The target is a DUF904 domain-containing protein from Actinomycetota, possibly just one domain of it. Its site is a largely helical surface, rich in leucine and bordered by polar and charged side chains.

Target sequence: MKIISKAELSSLKTQVESLLAALIEINDQSSSEDEINASNRNLLETERHLRGALRELEHLSKGL

Starting minibinder, 85 residues: MSEEEEKIEAAIEKARELADDYPDEFEEEDDDEDFSKEEILSAILKIMAIIYSTLEKVKDYPELREQAQNILESFAEVYIEIAED

Modelled complex:
């Protein structure tokens, strides 16, 4: 018996992907602007964590 | 405040507590068989913790923070739905 539908999981995954894409765009602009600060470092770390979240979602998707 | 909103806030609070523990070091020896209800809930909560920690880190970007908050609430709704099943 499915506890969560593939459609629900796909919707959640798409939302995280959209957030990650927006963050990547900002990180690309920040690297071009030549200013490095704590906020920039936080955004790079956040990008890595969101990639981890997507791996978890992909892993759940395989088990459905 | 409605009962549903209280449940959503409680789920988010649980994710906040998990984010404080920094769940970077977990080993998933996955067989990719069927996931149990507990395994799915644990995975969802872990993802919520990641998104929750994102809120503080993108506070200088209001649109991103709002987007992350909406995502966190969407995950919390799914978490509650599964937990009540």
């Amino acid at each position: 018996m499915k506890i969560i539908s593939k459609a629900e999981l796909s919707s959640l995954k798409t939302q995280v992907e959209s957030l990650l894409a927006a963050l990547i765009e900002i990180n690309d602009q920040s690297s071009s602007e030549d200013e490095i600060n704590a906020s920039n470092r936080n955004l790079l770390e956040t990008e890595r964590h969101l990639r981890g979240a997507l791996r978890e979602l992909e892993h759940l998707s395989k088990g459905l | 405040m409605s009962e549903e909103e209280e449940k959503i806030e409680a789920a988010i609070e649980k994710a906040r507590e998990l984010a404080d523990d920094y769940p970077d070091e977990f080993e998933e020896e996955d067989d990719d068989e069927d996931f149990s209800k507990e395994e799915i809930l644990s995975a969802i909560l872990k993802i919520m913790a990641i998104i929750y920690s994102t809120l503080e880190k993108v506070k200088d970007y209001p649109e991103l923070r709002e987007q992350a908050q909406n995502i966190l609430e969407s995950f919390a709704e799914v978490y509650i739905e599964i937990a009540e099943d």

All structures and outcomes here are computed predictions, and none comes from an experiment. Each step makes replacements in the template, meaning the best binder so far.

## Step 1: positions 39 and 67

Glutamate 39, which has no steady partner, goes to aspartate, and glutamine 67, which hydrogen-bonds to target Ser18 and touches Leu19, to leucine. Predicted binding is about unchanged, and the template stays. Leu67 rests against both target residues, so nonpolar contact may offset the lost hydrogen bond.

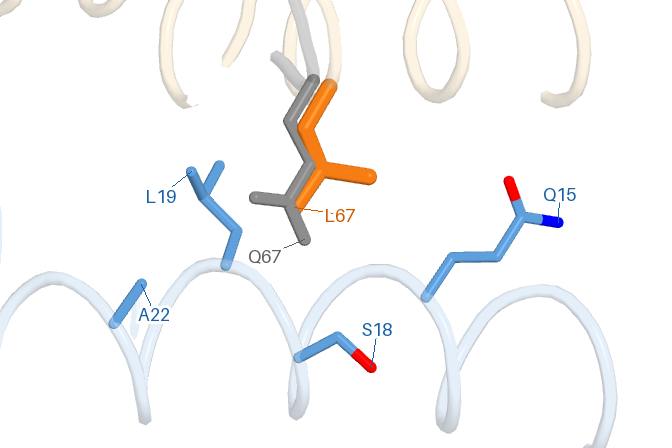
Glutamine 67 (old, gray) to leucine (new, orange), with target Ser18 and Leu19 in blue. Here and below, any dashes link polar atoms that lie close in one sampled model; a bond that most other predictions lack is treated as absent in the text.

## Step 2: positions 57 and 64

Lysine 57, salt-bridged to target Glu45, goes to asparagine, and leucine 64, set among target Leu19, Ala22, Leu23 and Ile26, to methionine. The variant is predicted to bind about as well and is dropped. Met64 keeps those partners, while Asn57 hydrogen-bonds to target Thr46, perhaps compensating for the salt bridge.

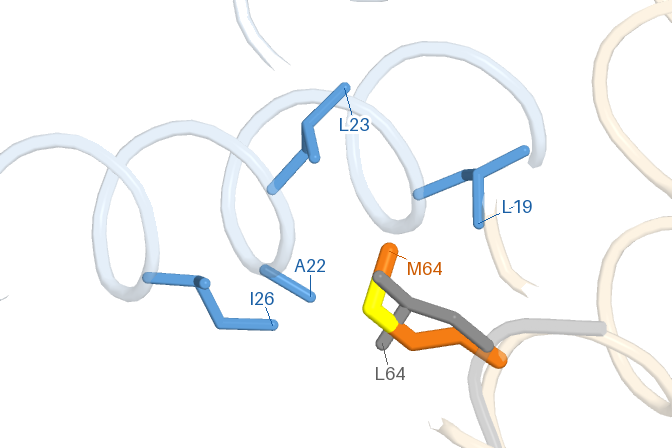
Leucine 64 to methionine, with target Leu19, Ala22, Leu23 and Ile26.

## Step 3: positions 32 and 57

Aspartate 32, grazing target His59, goes to arginine, and lysine 57, beside target Asn42 and Glu45, to serine. Predicted binding holds level, so neither is kept. Arg32 finds no partner and Ser57 hydrogen-bonds to target Thr46, again suggesting that the salt bridge is replaceable.

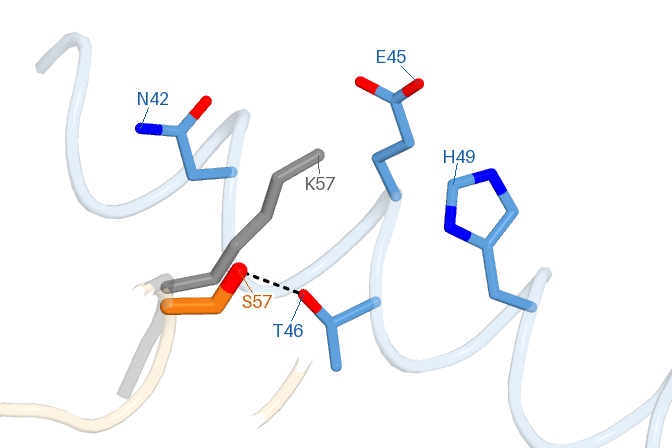
Lysine 57 to serine, with target Asn42, Glu45 and Thr46.

## Step 4: positions 33, 35 and 75

Glutamate 33, skimming target Gly63, and phenylalanine 35, covering target His59, Leu60 and Gly63, both go to tyrosine. Phenylalanine 75, against target Leu12, Val16 and Leu57, goes to methionine. No clear change in binding is predicted, and the template stands. Neither tyrosine holds Gly63, and Met75 retains only Leu12, so the contacts leave this tolerance unexplained.

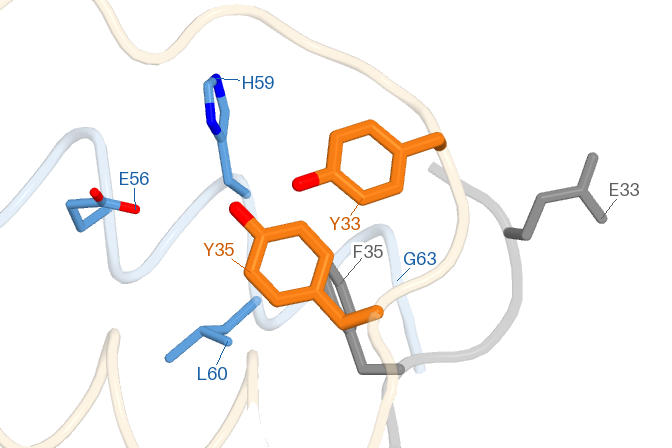
Phenylalanine 35 and glutamate 33 to tyrosine, with target His59, Leu60 and Gly63.

## Step 5: positions 28, 30 and 47

Glutamate 28, near target Glu56, goes to lysine, and aspartate 30, on target His59, to glycine. Isoleucine 47, against target Ala53, Glu56 and Leu57, goes to leucine. Binding is predicted to stay similar, and nothing carries forward. Leu47 keeps the same partners, while Lys28 and Gly30 have none. Relief of charge repulsion may balance the lost contact.

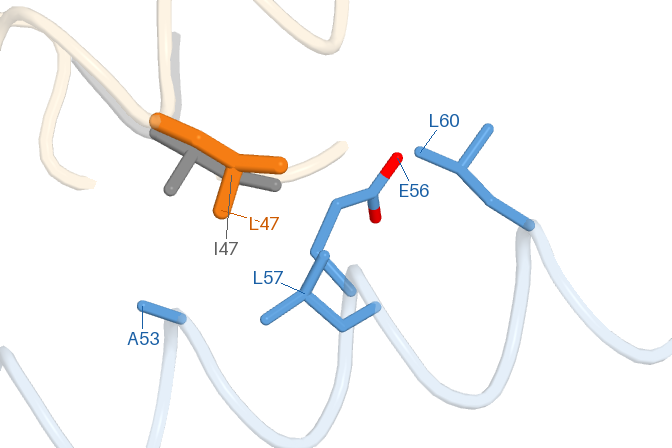
Isoleucine 47 to leucine, with target Ala53, Glu56 and Leu57.

## Step 6: positions 47, 57 and 64

The replacements are isoleucine 47 (on target Ala53, Glu56 and Leu57) to methionine, lysine 57 (paired with target Glu45) to asparagine, and leucine 64 (around target Leu23) to tryptophan. Predicted binding roughly matches the template, which remains. Met47 keeps its partners and Asn57 makes only glancing contact. Trp64 hydrogen-bonds to the target's Leu19 backbone and reaches Thr46 and Leu50, so there appears to be room for a large ring.

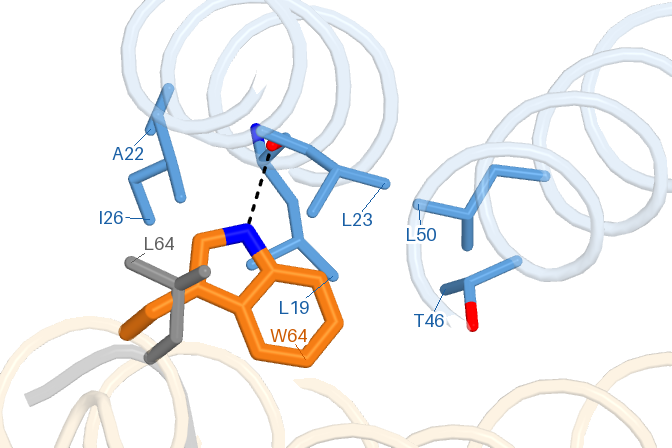
Leucine 64 to tryptophan, with target Leu19, Leu23, Thr46 and Leu50.

## Step 7: positions 30 and 58

Aspartate 30, on target His59, goes to alanine, and valine 58, just brushing target Leu43, to glutamine. The pair is predicted to weaken binding and is discarded. Ala30 hardly reaches His59, while Gln58 meets target Leu23 and Leu43 and hydrogen-bonds to Thr46. Burying an amide between leucines may cost more than that bond returns.

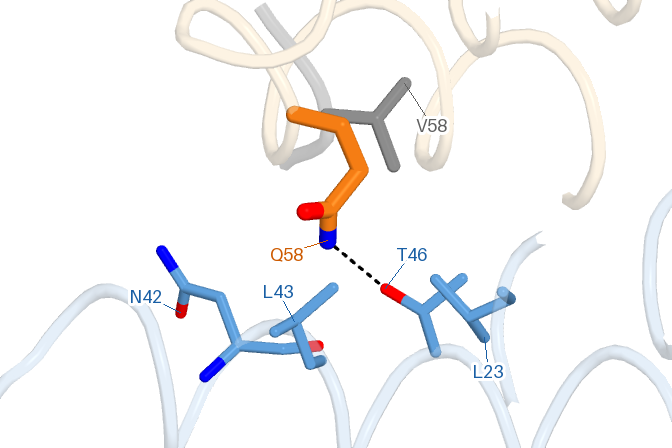
Valine 58 to glutamine, with target Leu23, Leu43 and Thr46.

## Step 8: positions 30, 71 and 82

Aspartate 30, on target His59, goes to leucine. Isoleucine 71, against target Gln15, Val16 and Leu19, and isoleucine 82, against target Ile3 and Ile4, both go to tryptophan. This variant is predicted to bind far worse and is dropped. It cannot be placed reliably on the target, so its contacts are unknown. Crowding by the bulky rings is one possibility.

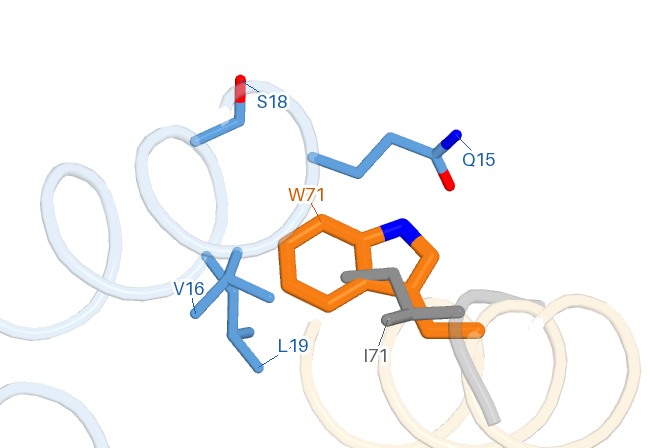
Isoleucine 71 to tryptophan, with target Gln15, Val16 and Leu19.

## Step 9: positions 40 and 46

Isoleucine 40, touching target Ile3, goes to leucine, and lysine 46, without a steady partner, to methionine. The predicted effect is neutral, leaving the template in place. Met46 stays unengaged, and Leu40 shifts to target Leu60, apparently an even exchange of hydrophobic contacts.

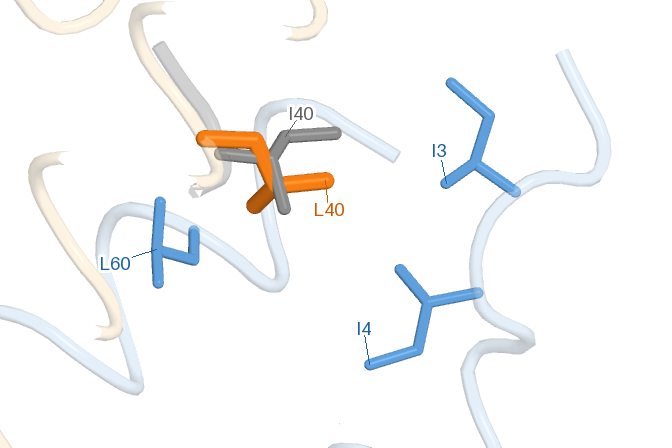
Isoleucine 40 to leucine, with target Ile3, Ile4 and Leu60.

## Step 10: positions 68, 75 and 81

This step changes alanine 68 (grazing target Leu19) to leucine, phenylalanine 75 (on target Leu12, Val16 and Leu57) to histidine, and glutamate 81 (near target Glu8) to lysine. Predicted binding scarcely moves, and none is adopted. Leu68 meets target Leu19 and Leu50, and Lys81 forms a salt bridge with Glu8, but His75 keeps only Leu12. Gains and losses may cancel.

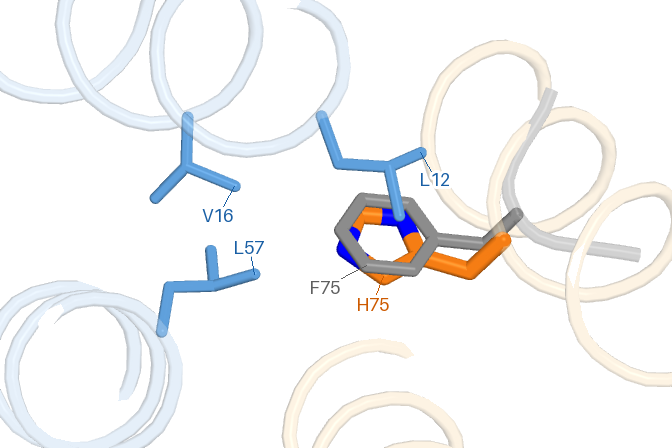
Phenylalanine 75 to histidine, with target Leu12, Val16 and Leu57.

## Step 11: positions 28 and 30

In the binder's acidic loop, glutamate 28, close to the like charge of target Glu56, goes to phenylalanine, and aspartate 30, on target His59, to glutamate. Together they are predicted to strengthen binding, and both enter the template.

Phe28 lies against Glu56. Glu30 only skims His59, but binder Glu29 gains a backbone hydrogen bond to it. Exchanging repulsion for packing is a plausible cause, especially as the lysine in step 5 made no steady contact, though neither replacement is tested alone.

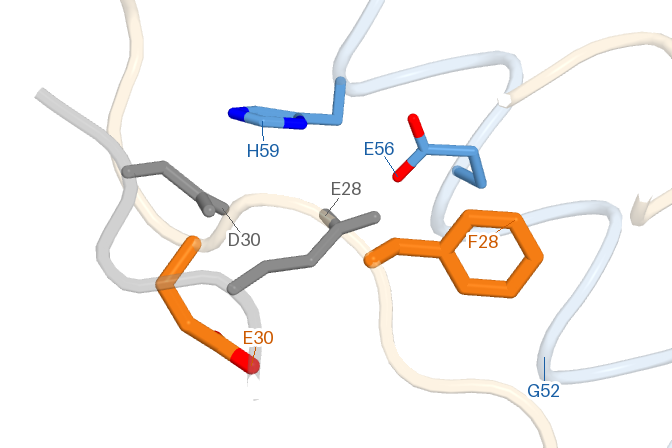
Glutamate 28 to phenylalanine and aspartate 30 to glutamate, with target Glu56 and His59 and the old binder overlaid on the new pose.

## Step 12: positions 51 and 78

Isoleucine 51, with no steady partner, goes to leucine, and valine 78, on target Ile4 and Leu12, to alanine. The variant is predicted to bind similarly and is set aside. Leu51 brushes target Leu19 and Leu50, and Ala78 hardly reaches Leu12, suggesting that the valine contributes little.

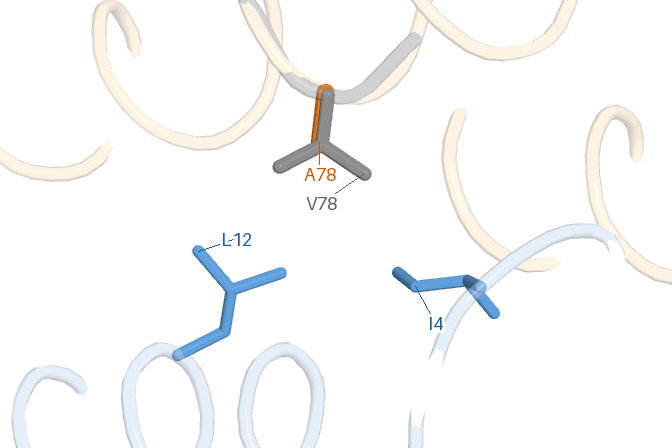
Valine 78 to alanine, with target Ile4 and Leu12.

## Step 13: positions 40 and 74

Isoleucine 40, now on target Ile3 and Ile4, goes to leucine, and serine 74, hydrogen-bonded to target Gln15, to histidine. With predicted binding about equal, the template stays. Leu40 touches target Ile3 and Leu60, and His74 preserves the hydrogen bond while adding target Leu12. Both seem to fill their predecessors' roles.

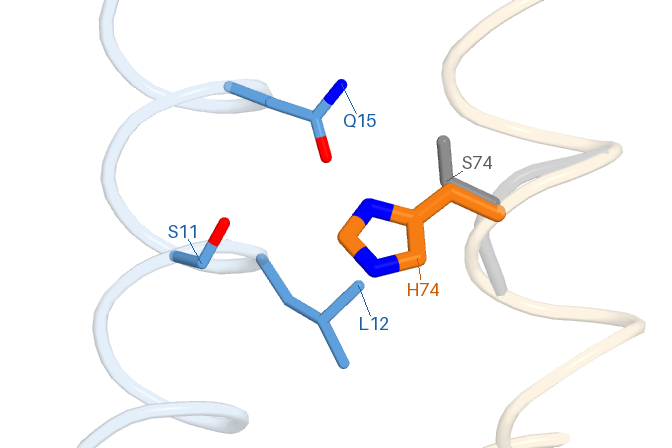
Serine 74 to histidine, with target Leu12 and Gln15.

## Step 14: positions 29, 32 and 67

Glutamate 29 goes to serine and aspartate 32 to isoleucine; both originals hydrogen-bond to target His59, the former through backbone. Glutamine 67, on target Ser18 and Leu19, goes to leucine. This design is predicted to bind better and becomes the template.

Ser29 and Ile32 only graze the target, while Leu67 and binder Ala68 rest on target Leu19. The contacts do not readily explain the gain, and Leu67 brought none in step 1. A less acidic loop may suit the surface around target Glu56.

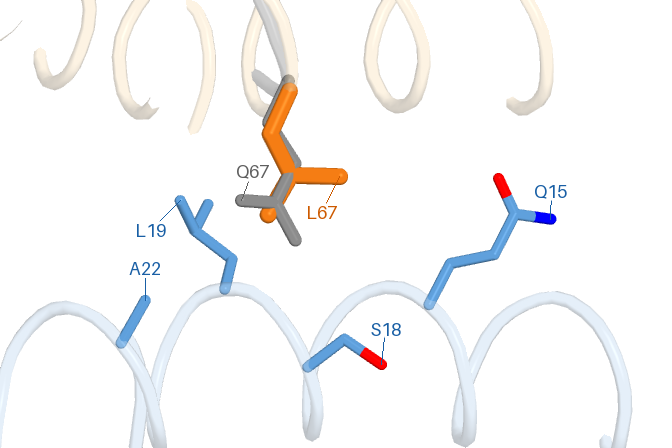
Glutamine 67 to leucine, with target Gln15, Ser18, Leu19 and Ala22.

## Step 15: positions 28 and 40

Phenylalanine 28, against target Glu56, goes to tyrosine, and isoleucine 40, on target Ile3 and Ile4, to methionine. The pair is predicted to weaken binding greatly and is dropped. Tyr28 nearly loses Glu56, and Met40 keeps only Ile4. The added hydroxyl or the longer, more flexible chain may spoil a close fit.

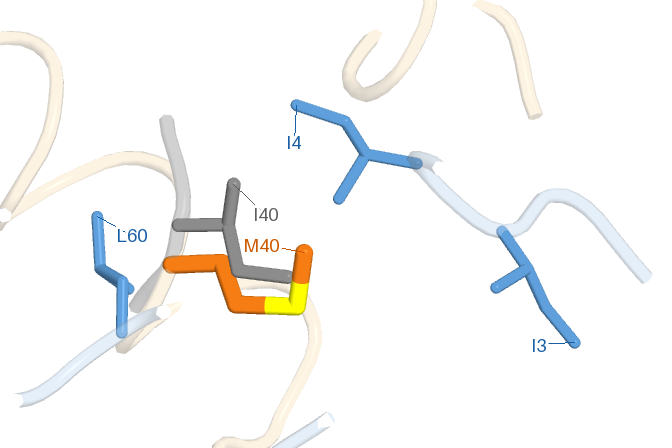
Isoleucine 40 to methionine, with target Ile3, Ile4 and Leu60.

## Step 16: positions 35, 36 and 81

The replacements are phenylalanine 35 (over target His59, Leu60 and Gly63) to lysine, serine 36 (grazing target Ile3) to arginine, and glutamate 81 (near target Glu8) to phenylalanine. The result is predicted to bind far worse, so the template holds. None of the new residues finds a steady partner. Since tyrosine was tolerated at 35, losing the ring is a likely contributor.

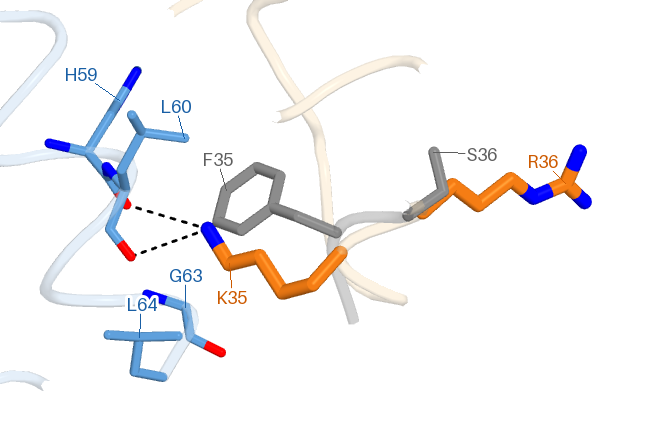
Phenylalanine 35 to lysine and serine 36 to arginine, with target His59, Leu60 and Gly63.

## Step 17: positions 40, 61 and 68

Isoleucine 40, on target Ile3 and Ile4, goes to threonine; tyrosine 61, on target Ile26 and Leu43, to phenylalanine; and alanine 68, on target Leu19, to lysine. Much weaker binding is predicted, and all are discarded. Thr40 loses Ile4, Phe61 loses Leu43, and Lys68 has no steady contact. Polar groups facing hydrophobic patches may be responsible, though the phenylalanine could also contribute.

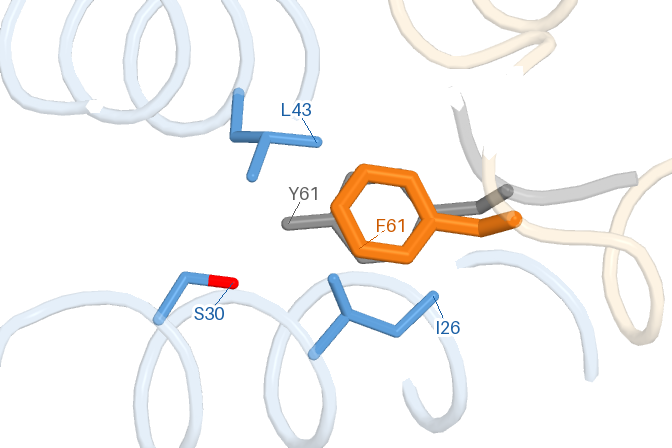
Tyrosine 61 to phenylalanine, with target Ile26 and Leu43.

## Step 18: positions 82 and 85

Isoleucine 82, against target Ile3 and Ile4, goes to arginine, and aspartate 85, skimming target Met1, to methionine. This is predicted to weaken binding and is not kept. Met85 is unengaged. Arg82 gains a hydrogen bond to the target's Ile3 backbone and a salt bridge with Glu8, but loses Ile4. These polar links may not repay the lost hydrophobic packing.

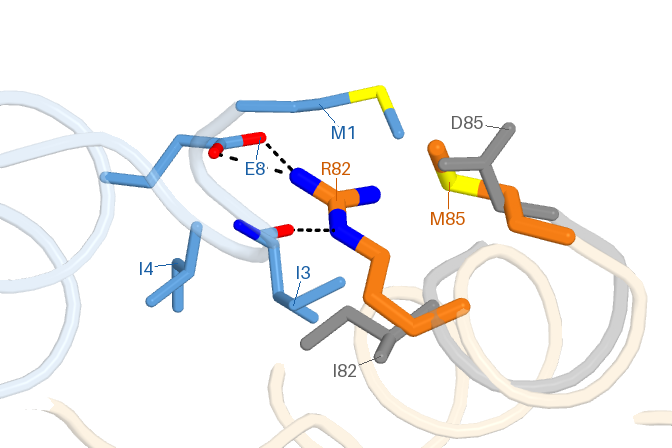
Isoleucine 82 to arginine and aspartate 85 to methionine, with target Met1, Ile3, Ile4 and Glu8.

## Step 19: positions 25 and 29

Glutamate 25, salt-bridged to target Arg48, goes to glutamine, and serine 29, brushing target His59, to alanine. The variant is predicted to bind worse and is set aside. Ala29 gains a backbone hydrogen bond to His59, but Gln25 has no partner, which points to the lost charge pair as the likelier cause.

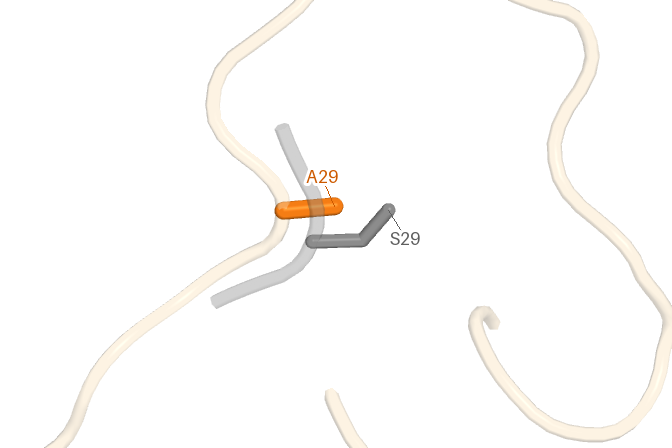
Serine 29 to alanine, with no target residue near enough to draw.

## What the predictions favor

The best design comes from step 14 and is predicted to bind far better than the start, with a confidently modelled interface. It carries Phe28, Ser29, Glu30, Ile32 and Leu67.

Final sequence: MSEEEEKIEAAIEKARELADDYPDEFEFSEDIEDFSKEEILSAILKIMAIIYSTLEKVKDYPELRELAQNILESFAEVYIEIAED

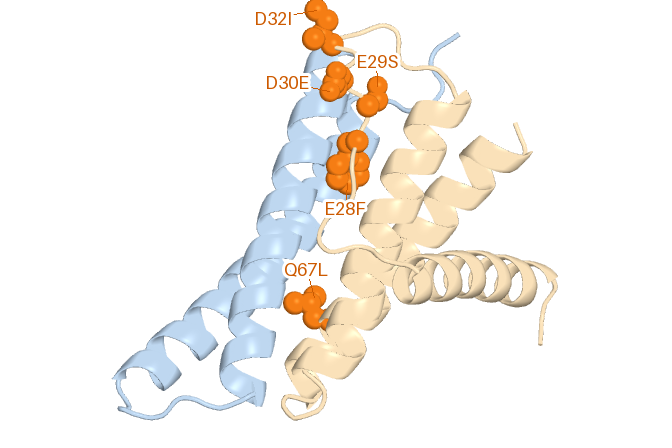
The final complex, with the target pale blue, the binder pale orange and the changed side chains as orange spheres.

The predictions favor a hydrophobic helical face, with binder Ile47, Leu64, Ile71 and Phe75 on the target's helices and Ile40 and Ile82 covering target Ile3 and Ile4. Positions 47, 57, 64, 75 and 78 tolerate the alternatives tried. In the binder's long loop, they favor phenylalanine at 28 against target Glu56, an aromatic ring at 35 over target His59 and Leu60, and fewer acids overall, while keeping Glu25 opposite target Arg48.

Because replacements always came in groups, the cautions are inferences. The predictions argue against polar or charged side chains at binder positions 40, 58, 68 and 82, lysine at 35, paired tryptophans at 71 and 82, and Tyr28 combined with Met40.